User: The target is the ribonuclease VapC from Microbacterium.

Target sequence: MIYVDSCLVIYAVERDDHVGERARSALAEAEEPIATSPLAVLESLVGPMRDADAEAQLRMWTAFDAFELLPVEPDAYLDAALLRARYRGLRTADALHLGIARQAGCTAFWTNDARLHAASGGLAVDVIGRS

Starting minibinder, the first reference: MKKERREAILKILELYKYVSKNAKSLSAEELLEVLEQLKKILKKYRNDEQIRKGVGFAAKNALRVAYENGDKDYNKVKKEYEEIMSLIEKYAAQ

Co-folded model of the target and the binder:
Amino acid sequence: MIYVDSCLVIYAVERDDHVGERARSALAEAEEPIATSPLAVLESLVGPMRDADAEAQLRMWTAFDAFELLPVEPDAYLDAALLRARYRGLRTADALHLGIARQAGCTAFWTNDARLHAASGGLAVDVIGRS
Amino acid sequence: MKKERREAILKILELYKYVSKNAKSLSAEELLEVLEQLKKILKKYRNDEQIRKGVGFAAKNALRVAYENGDKDYNKVKKEYEEIMSLIEKYAAQ
């Protein structure tokens, strides 16, 4: 099972350039199930809601129908806290995405942020830059 | 199965974005091609409520663009849209 962060979903839905094309290709071509979480839903809807953009909200909800939405368990928060303690520059949202992915036993973590590689224990893959 | 369903949902979004991005230049004929692709997805996934809703959302976008462009063939696009919405309603009742 592959976990995807909110940036990958937002790019696939909203970007018309090479970044969007790479995100869409990665999501379409994956042989494994793709998962994300309610945290990605939260992050993806902030902009559309702030703009009162009902069509953008519907586009995001349509995209999330393509993925499994993993529950956010208390142990994911503890994992996120440990990650932040170890990796000083790690943001809380990124740590929580990683904690959720770990608790679900995800085998990959797809992101556009190669800096997450160490914190993820090698699970993080930058599928946009193909680094 | 999950991959094929994921691909169908991503295709609905692709068709939506194609129509929105090219709204000012698309002909009624090109919008009818979009509606035909959406109808094929709908027929394949007739029992999938979320895909039925996504198809309806994308089809409405195509009709809106046909209306805004003032195309002489708007009524052809409207008829195809109405057929898609009728199928959605029929499949939802099953």

All structures and binding effects discussed here are computed predictions rather than measurements.

Weaker or stronger: the binder with Ile9Glu?

Reply: Far weaker, by prediction. Ile9, in the binder's first helix, rests against the target's Thr62, Asp65 and Ala66, and the mutant has no reliable modelled position on the target. Glutamate probably fits poorly because it replaces a hydrophobic contact with a negative charge beside Asp65.

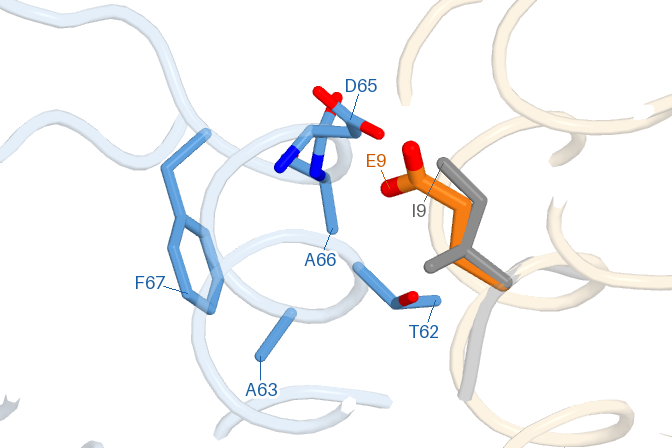
Ile9Glu overlaid on the reference pose, with the old side chain gray, the new one orange and target residues, including Thr62, Asp65 and Ala66, blue. These views use one predicted model apiece and draw its polar contacts as dashes; the text follows the consensus of the predictions, so the two can differ.

User: Would the Arg5Glu mutant bind more weakly than the reference, or more strongly?

Reply: Much more weakly, the prediction suggests. Arg5, also in helix 1, hydrogen-bonds to the backbone of target Asp65. Glutamate cannot donate that bond and may repel the aspartate, which could explain why no dependable complex emerges.

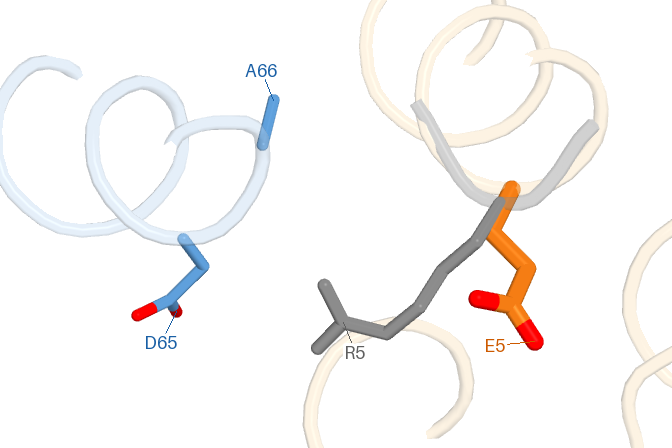
Arg5Glu beside target Asp65 and Ala66.

User: Would Arg6Ile+Leu10Ile+Leu13Glu count as affinity-maturing?

Reply: No, it sharply erodes predicted affinity and leaves the binder's placement uncertain. All three sit in helix 1. Arg6 hydrogen-bonds to the target backbone at Leu27 and Ala30, Leu10 meets target Leu27 and Ala28, and Leu13 lies against target Arg59, Thr62 and Ala63. Lost hydrogen bonds and a partly buried charge are plausible causes, but their effects can't be separated.

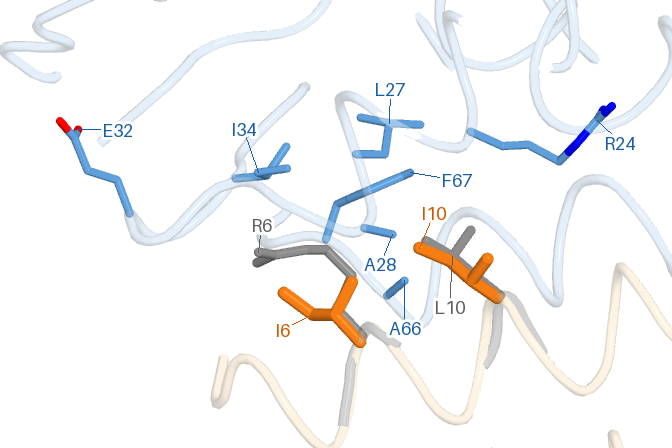
Arg6Ile+Leu10Ile overlaid on the reference pose, near target Leu27, Ala28 and Ile34.

User: Give me a call on Arg6Tyr+Ile9Val+Lys21His: keep, cut or indifferent?

Reply: Cut; predicted binding worsens greatly, with no convincing docked arrangement. Tyrosine is unlikely to reproduce Arg6's bonds to the target backbone, valine offers target Thr62 and Ala66 less surface, and histidine largely removes a positive charge near target Asp16. Any of these helix 1 mutations could contribute.

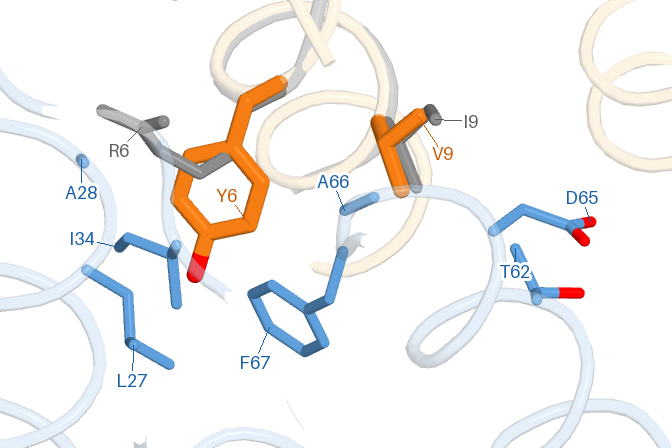
Arg6Tyr+Ile9Val overlaid on the reference pose, near target Leu27, Ile34, Thr62 and Ala66.

User: Weaker or stronger with Arg6Gln alone?

Reply: Far weaker in the prediction, which cannot settle on a binding position. Besides bonding to the target backbone, Arg6 leans on target Ile34 and Phe67. Glutamine is shorter and neutral, so it probably lacks the reach and charge that suit the carbonyls at the end of a target helix.

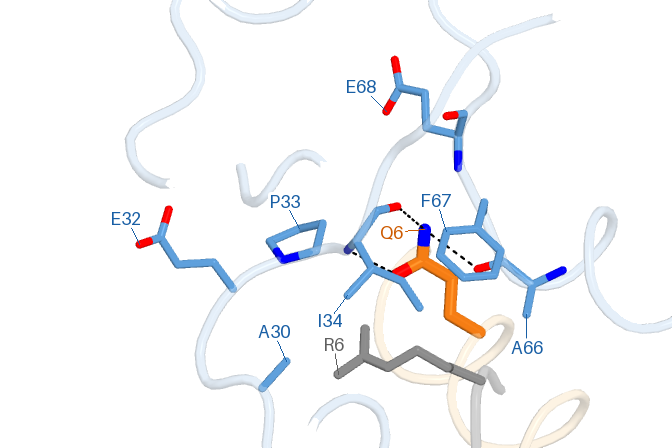
Arg6Gln with target Ala30, Ile34 and Phe67.

User: Would Arg6Asn+Leu10Met+Phe57Ile bind less tightly than the reference, or more?

Reply: Much less tightly is the expectation, and the modelled complex is unreliable. The mutations alter Leu10's contact with target Leu27 and Ala28 and remove the helix 3 ring lying against target Glu55, Leu58 and Arg59. Losing Arg6 might suffice, given the glutamine result, though this mutant doesn't isolate it.

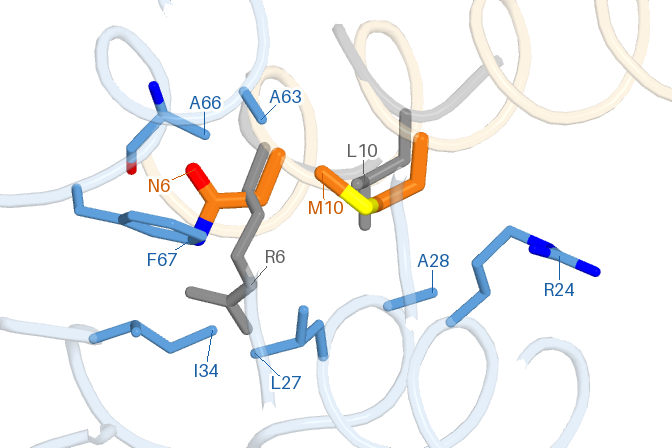
Arg6Asn+Leu10Met among target Leu27, Ala28, Ile34 and Phe67.

User: Is Leu10Ala+Phe57Val+Arg64Val an affinity-maturing change?

Reply: No, computed affinity falls steeply, and no trustworthy pose remains. Two hydrophobic interface residues shrink, while the binder's Arg64, in helix 3, only grazes target Glu55 to begin with. Alanine may leave a gap over target Leu27 and Ala28, but no single mutation can be blamed.

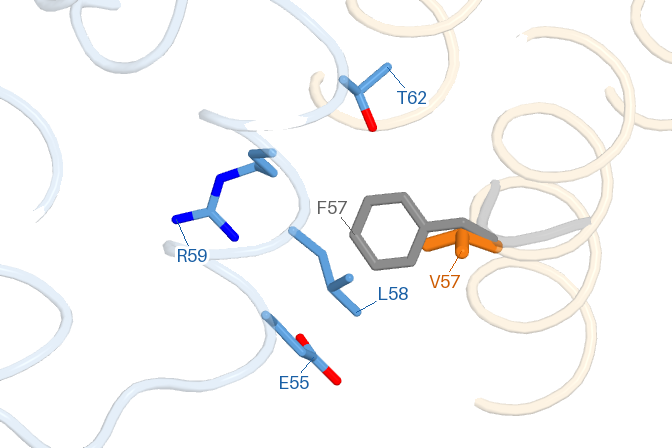
Phe57Val overlaid on the reference pose, with target Glu55, Leu58, Arg59 and Thr62.

User: Keep, cut or indifferent on Leu10Lys?

Reply: Cut; binding is predicted to be far worse, without a well-defined complex. Leucine covers the nonpolar Leu27 and Ala28 of the target. Lysine would bring a charge onto that patch, near target Arg24, which suggests this position needs a hydrophobic side chain.

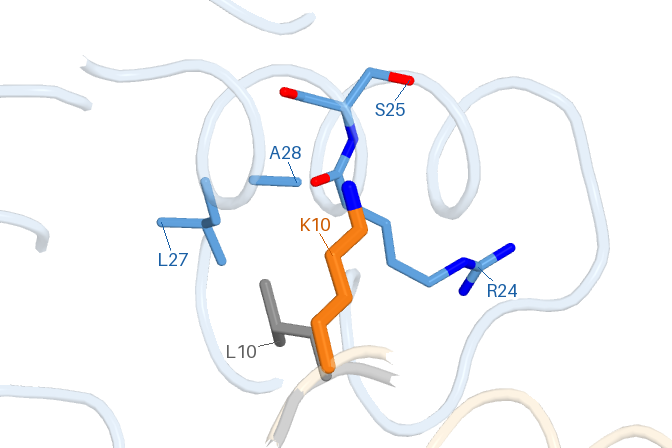
Leu10Lys overlaid on the reference pose, near target Arg24, Leu27 and Ala28.

User: Weaker or stronger: the binder with Glu14Asp?

Reply: Stronger, by prediction, so this becomes the reference. The binder's Glu14, in helix 1, has no lasting target contact, whereas aspartate just brushes target Arg24. The shorter side chain may place its negative charge more favorably, though such a light contact explains little.

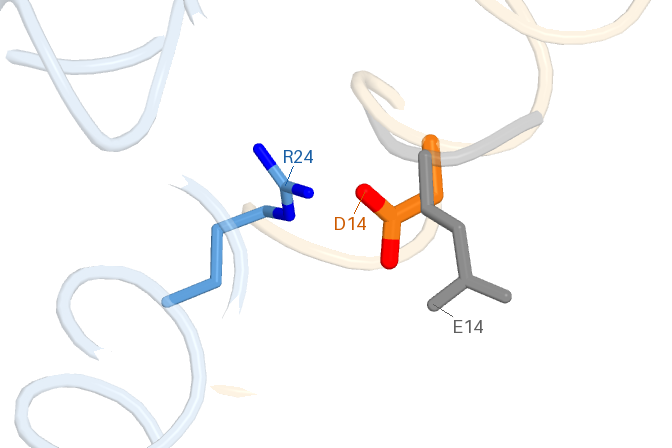
Glu14Asp next to target Arg24.

User: Would Met1Leu bind more weakly than this reference, or more strongly?

Reply: Probably neither; the predictions are roughly equal, and the reference stays. At the binder's N-terminus, Met1's backbone hydrogen bond to target Glu68 disappears, while neighboring Lys2 gains a salt bridge to the same glutamate. The two may offset each other.

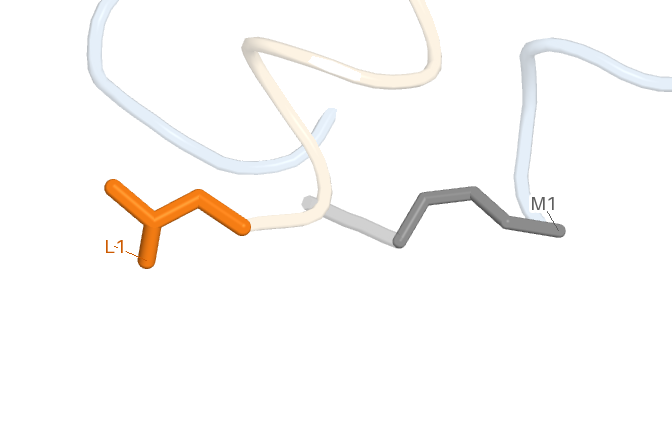
Met1Leu, with the old binder overlaid on the new pose.

User: Would Glu7Lys+Leu10Phe+Gln50Ser be considered affinity-maturing?

Reply: Yes, predicted affinity rises greatly, and all three enter the reference. Lys7 keeps the contact with target Ala28 and adds a salt bridge to target Glu29. Phe10 reaches beyond leucine's partners, Leu27 and Ala28, to the target's Arg24, Ile34, Ala66 and Phe67. In helix 3, Ser50 hydrogen-bonds to target Asp65, which Gln50 simply rests against in the outgoing reference.

Elsewhere, the binder's Arg5 and Asp14 gain salt bridges to target Asp65 and Arg24 respectively, and its Tyr16 hydrogen-bonds to target Arg59, while its Lys3, Arg6 and Ile9 lose some packing. A better-filled hydrophobic patch and better-matched charges are likely reasons, but the credit belongs to the set.

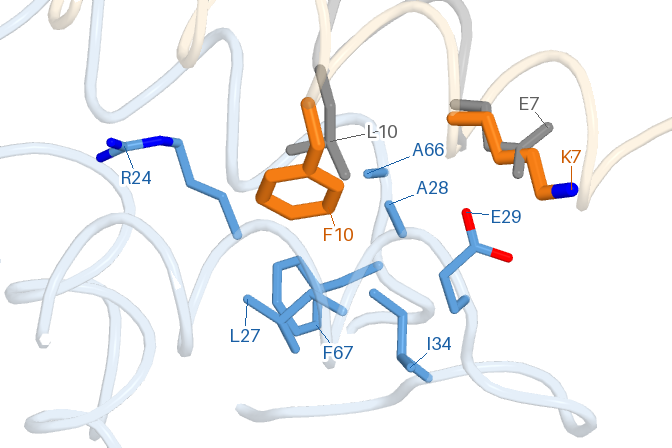
Glu7Lys+Leu10Phe with target Leu27, Glu29, Ile34 and Phe67.

User: Your call on Phe57Val: keep, cut or indifferent?

Reply: Indifferent; modelled binding is flat, so Phe57 stays. The ring touches target Leu58, Arg59 and Thr62. Valine retains the first two and trades Thr62 for Glu55, so a smaller hydrophobic residue seems sufficient. That points toward the other mutations in Leu10Ala+Phe57Val+Arg64Val, although the background differs.

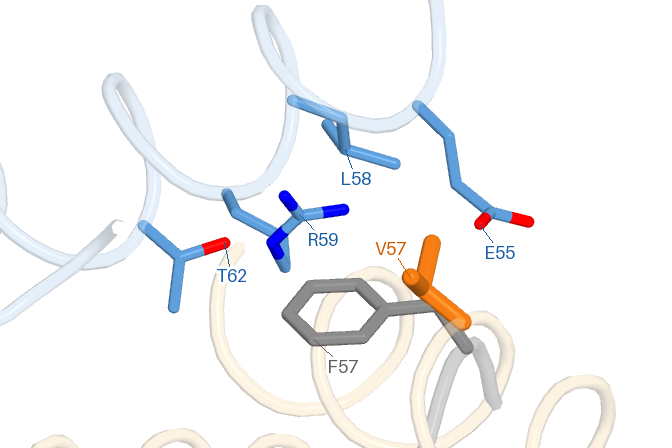
Phe57Val against target Glu55, Leu58, Arg59 and Thr62.

User: Weaker or stronger with Arg6Met+Ser50Thr+Phe57Tyr?

Reply: Far weaker, as computed. Met6 touches target Ala28 and Phe67 but cannot make arginine's bonds to the target backbone. Thr50 preserves the hydrogen bond to target Asp65, and Tyr57 keeps only target Leu58. The binder's Arg5 also loses its hydrogen bond and salt bridge to Asp65. Replacing Arg6 is the leading suspect, consistent with the other mutants there, though it isn't isolated here.

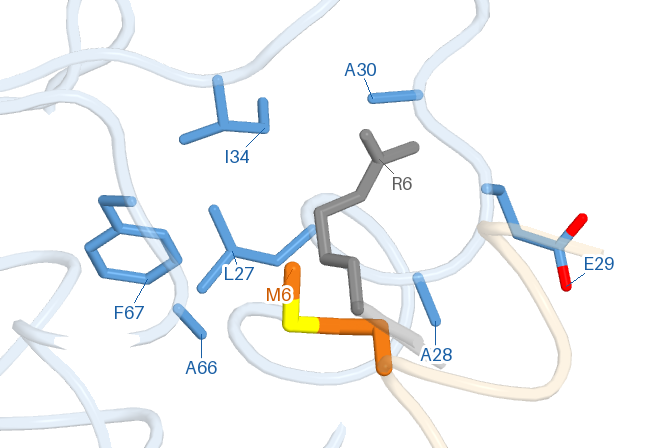
Arg6Met near target Leu27, Ala28, Ala30 and Phe67.

User: Would Lys17Ala bind more weakly than the reference, or more strongly?

Reply: More strongly, the prediction says, making it the new reference. Lys17, in helix 1, hydrogen-bonds to the backbone of the target's Glu14 and lies against its Asp16 and Arg24. Alanine keeps only the Asp16 contact, while the binder's Lys53 gains one with target Leu58. Removing a long, positive side chain beside Arg24 may outweigh the lost bond.

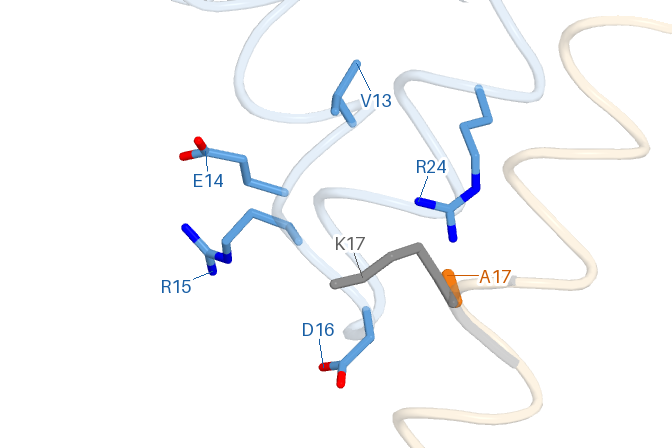
Lys17Ala with target Glu14, Asp16 and Arg24.

User: Does Glu68Lys in the binder mature affinity?

Reply: No, predicted affinity stays flat, and the mutation isn't retained. Neither residue at this helix 3 position steadily contacts the target. Target Glu55 switches its salt bridge from the binder's Lys60 to its Arg64 and gains a hydrogen bond from binder Tyr16, apparently without net benefit.

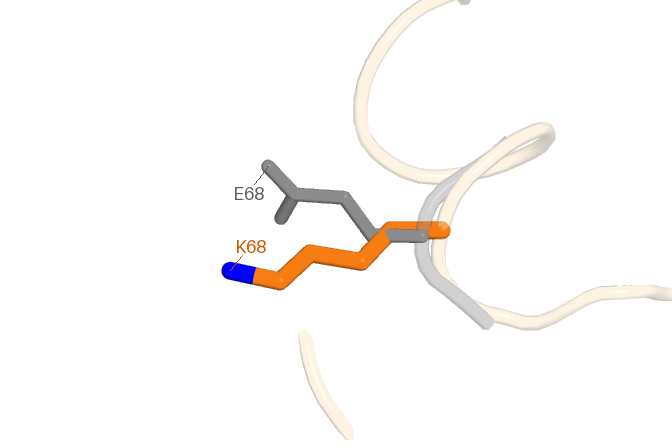
Glu68Lys on the binder, with no target residue close enough to draw.

User: Keep, cut or indifferent on Phe10Asp?

Reply: Cut; expected binding drops sharply, and the binder can no longer be placed reliably. Phe10 spans a largely nonpolar target patch including Leu27, Ile34, Ala66 and Phe67. Aspartate would leave much of it unfilled and probably pay to bury a charge, echoing lysine at this position.

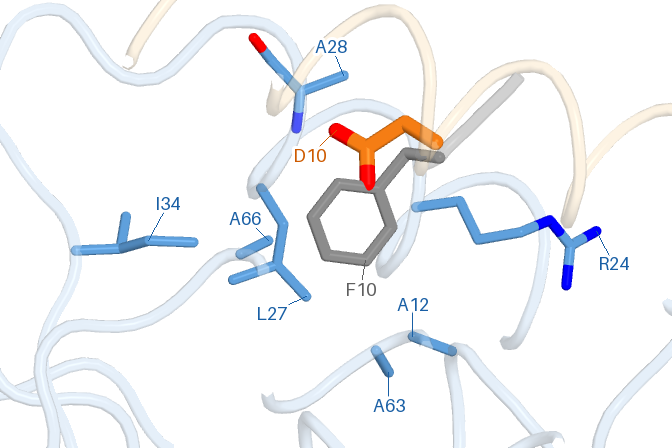
Phe10Asp overlaid on the reference pose, among target Arg24, Leu27, Ile34 and Ala66.

User: Weaker or stronger: the binder with Ala17Gly?

Reply: Neither, by prediction, so Ala17 remains. Alanine sits against target Asp16, while glycine only skims it and target Arg24. This fits the idea that the earlier gain comes from removing lysine, with alanine's methyl group adding little.

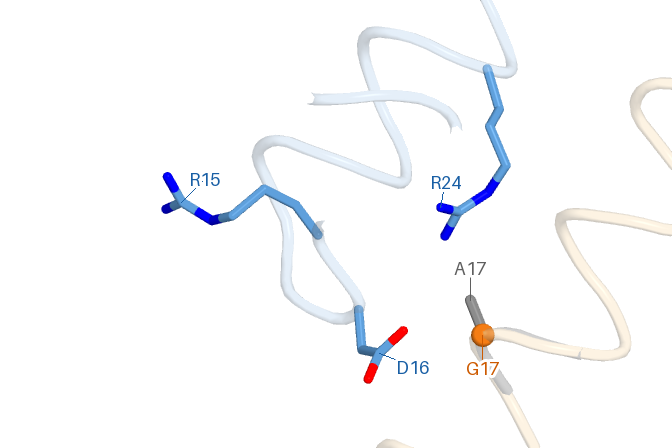
Ala17Gly beside target Arg15, Asp16 and Arg24.

User: Would Ile88Leu bind less tightly than the reference, or more?

Reply: Probably neither; computed binding is about equal, and the reference is unchanged. This is a conservative swap in the binder's helix 4, where neither side chain makes a persistent target contact.

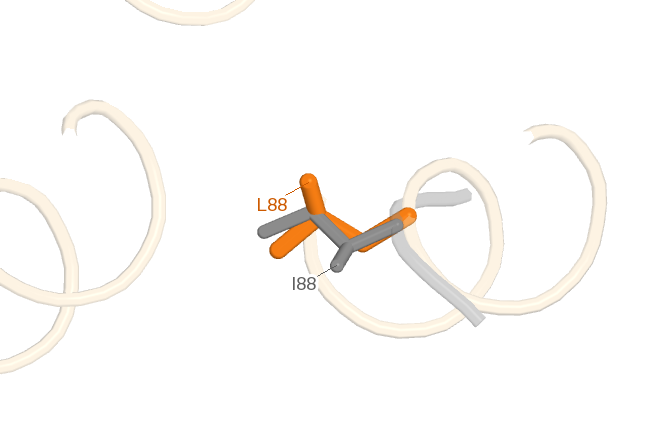
Ile88Leu on the binder, with no target residue within drawing range.

User: Would Phe57Val be affinity-maturing in the current reference?

Reply: No, predicted affinity is flat again, and Phe57 stays. Valine holds on to target Leu58 and Arg59 but loses Thr62, and the binder's Ser50 loses its hydrogen bond to target Asp65. Neither interaction appears essential here.

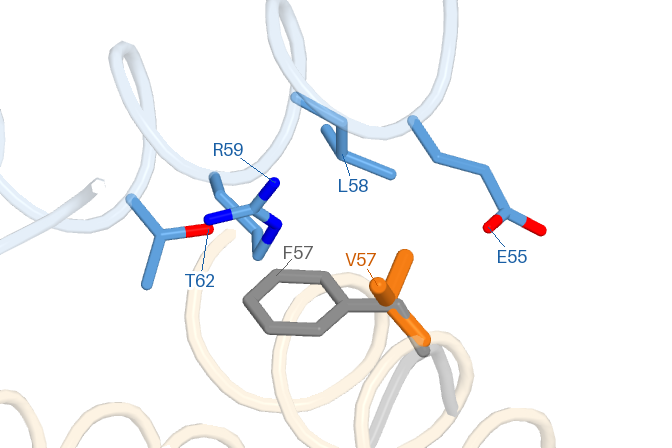
Phe57Val with target Glu55, Leu58, Arg59 and Thr62.

User: Which design comes out best overall?

Reply: The one carrying Glu7Lys+Leu10Phe+Glu14Asp+Lys17Ala+Gln50Ser. It is predicted to bind far better than the start, with a confidently modelled interface.

Final sequence: MKKERRKAIFKILDLYAYVSKNAKSLSAEELLEVLEQLKKILKKYRNDESIRKGVGFAAKNALRVAYENGDKDYNKVKKEYEEIMSLIEKYAAQ

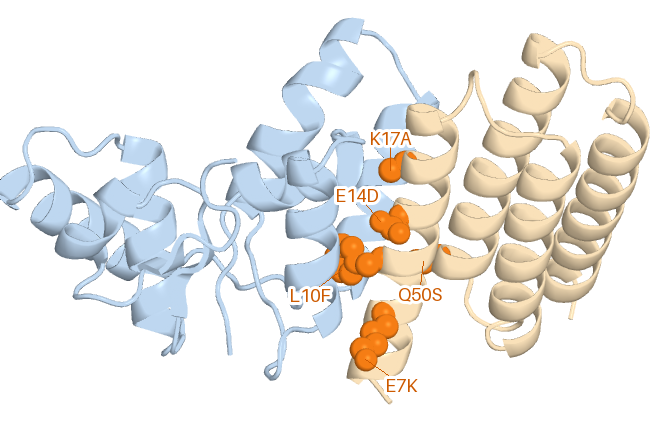
The whole final complex, with the target pale blue, the binder pale orange and the side chains that differ from the start as orange spheres.

User: What does this target want from a binder?

Reply: The predictions favor an interface carried mainly by the binder's helix 1. They favor arginine at position 5 for target Asp65, and at position 6 for the target backbone at Leu27 and Ala30. Positions 9 and 10 call for hydrophobic residues: isoleucine against target Thr62 and Ala66, and a large side chain such as phenylalanine over target Leu27, Ile34 and Phe67. Binder Leu13 continues this nonpolar face, though it is never varied alone.

Around that core, they favor aspartate at 14 facing target Arg24 and a small, neutral residue at 17. Lysine at 7 facing target Glu29 and serine at 50 facing target Asp65 are supported only as a set with Phe10. Position 57 accepts phenylalanine or valine against target Leu58 and Arg59, and the mutations at 1, 68 and 88 make little predicted difference.

The predictions argue against replacing Arg6, putting glutamate at 5 or 9, placing either charge at 10, or keeping lysine at 17 beside the target's Arg24.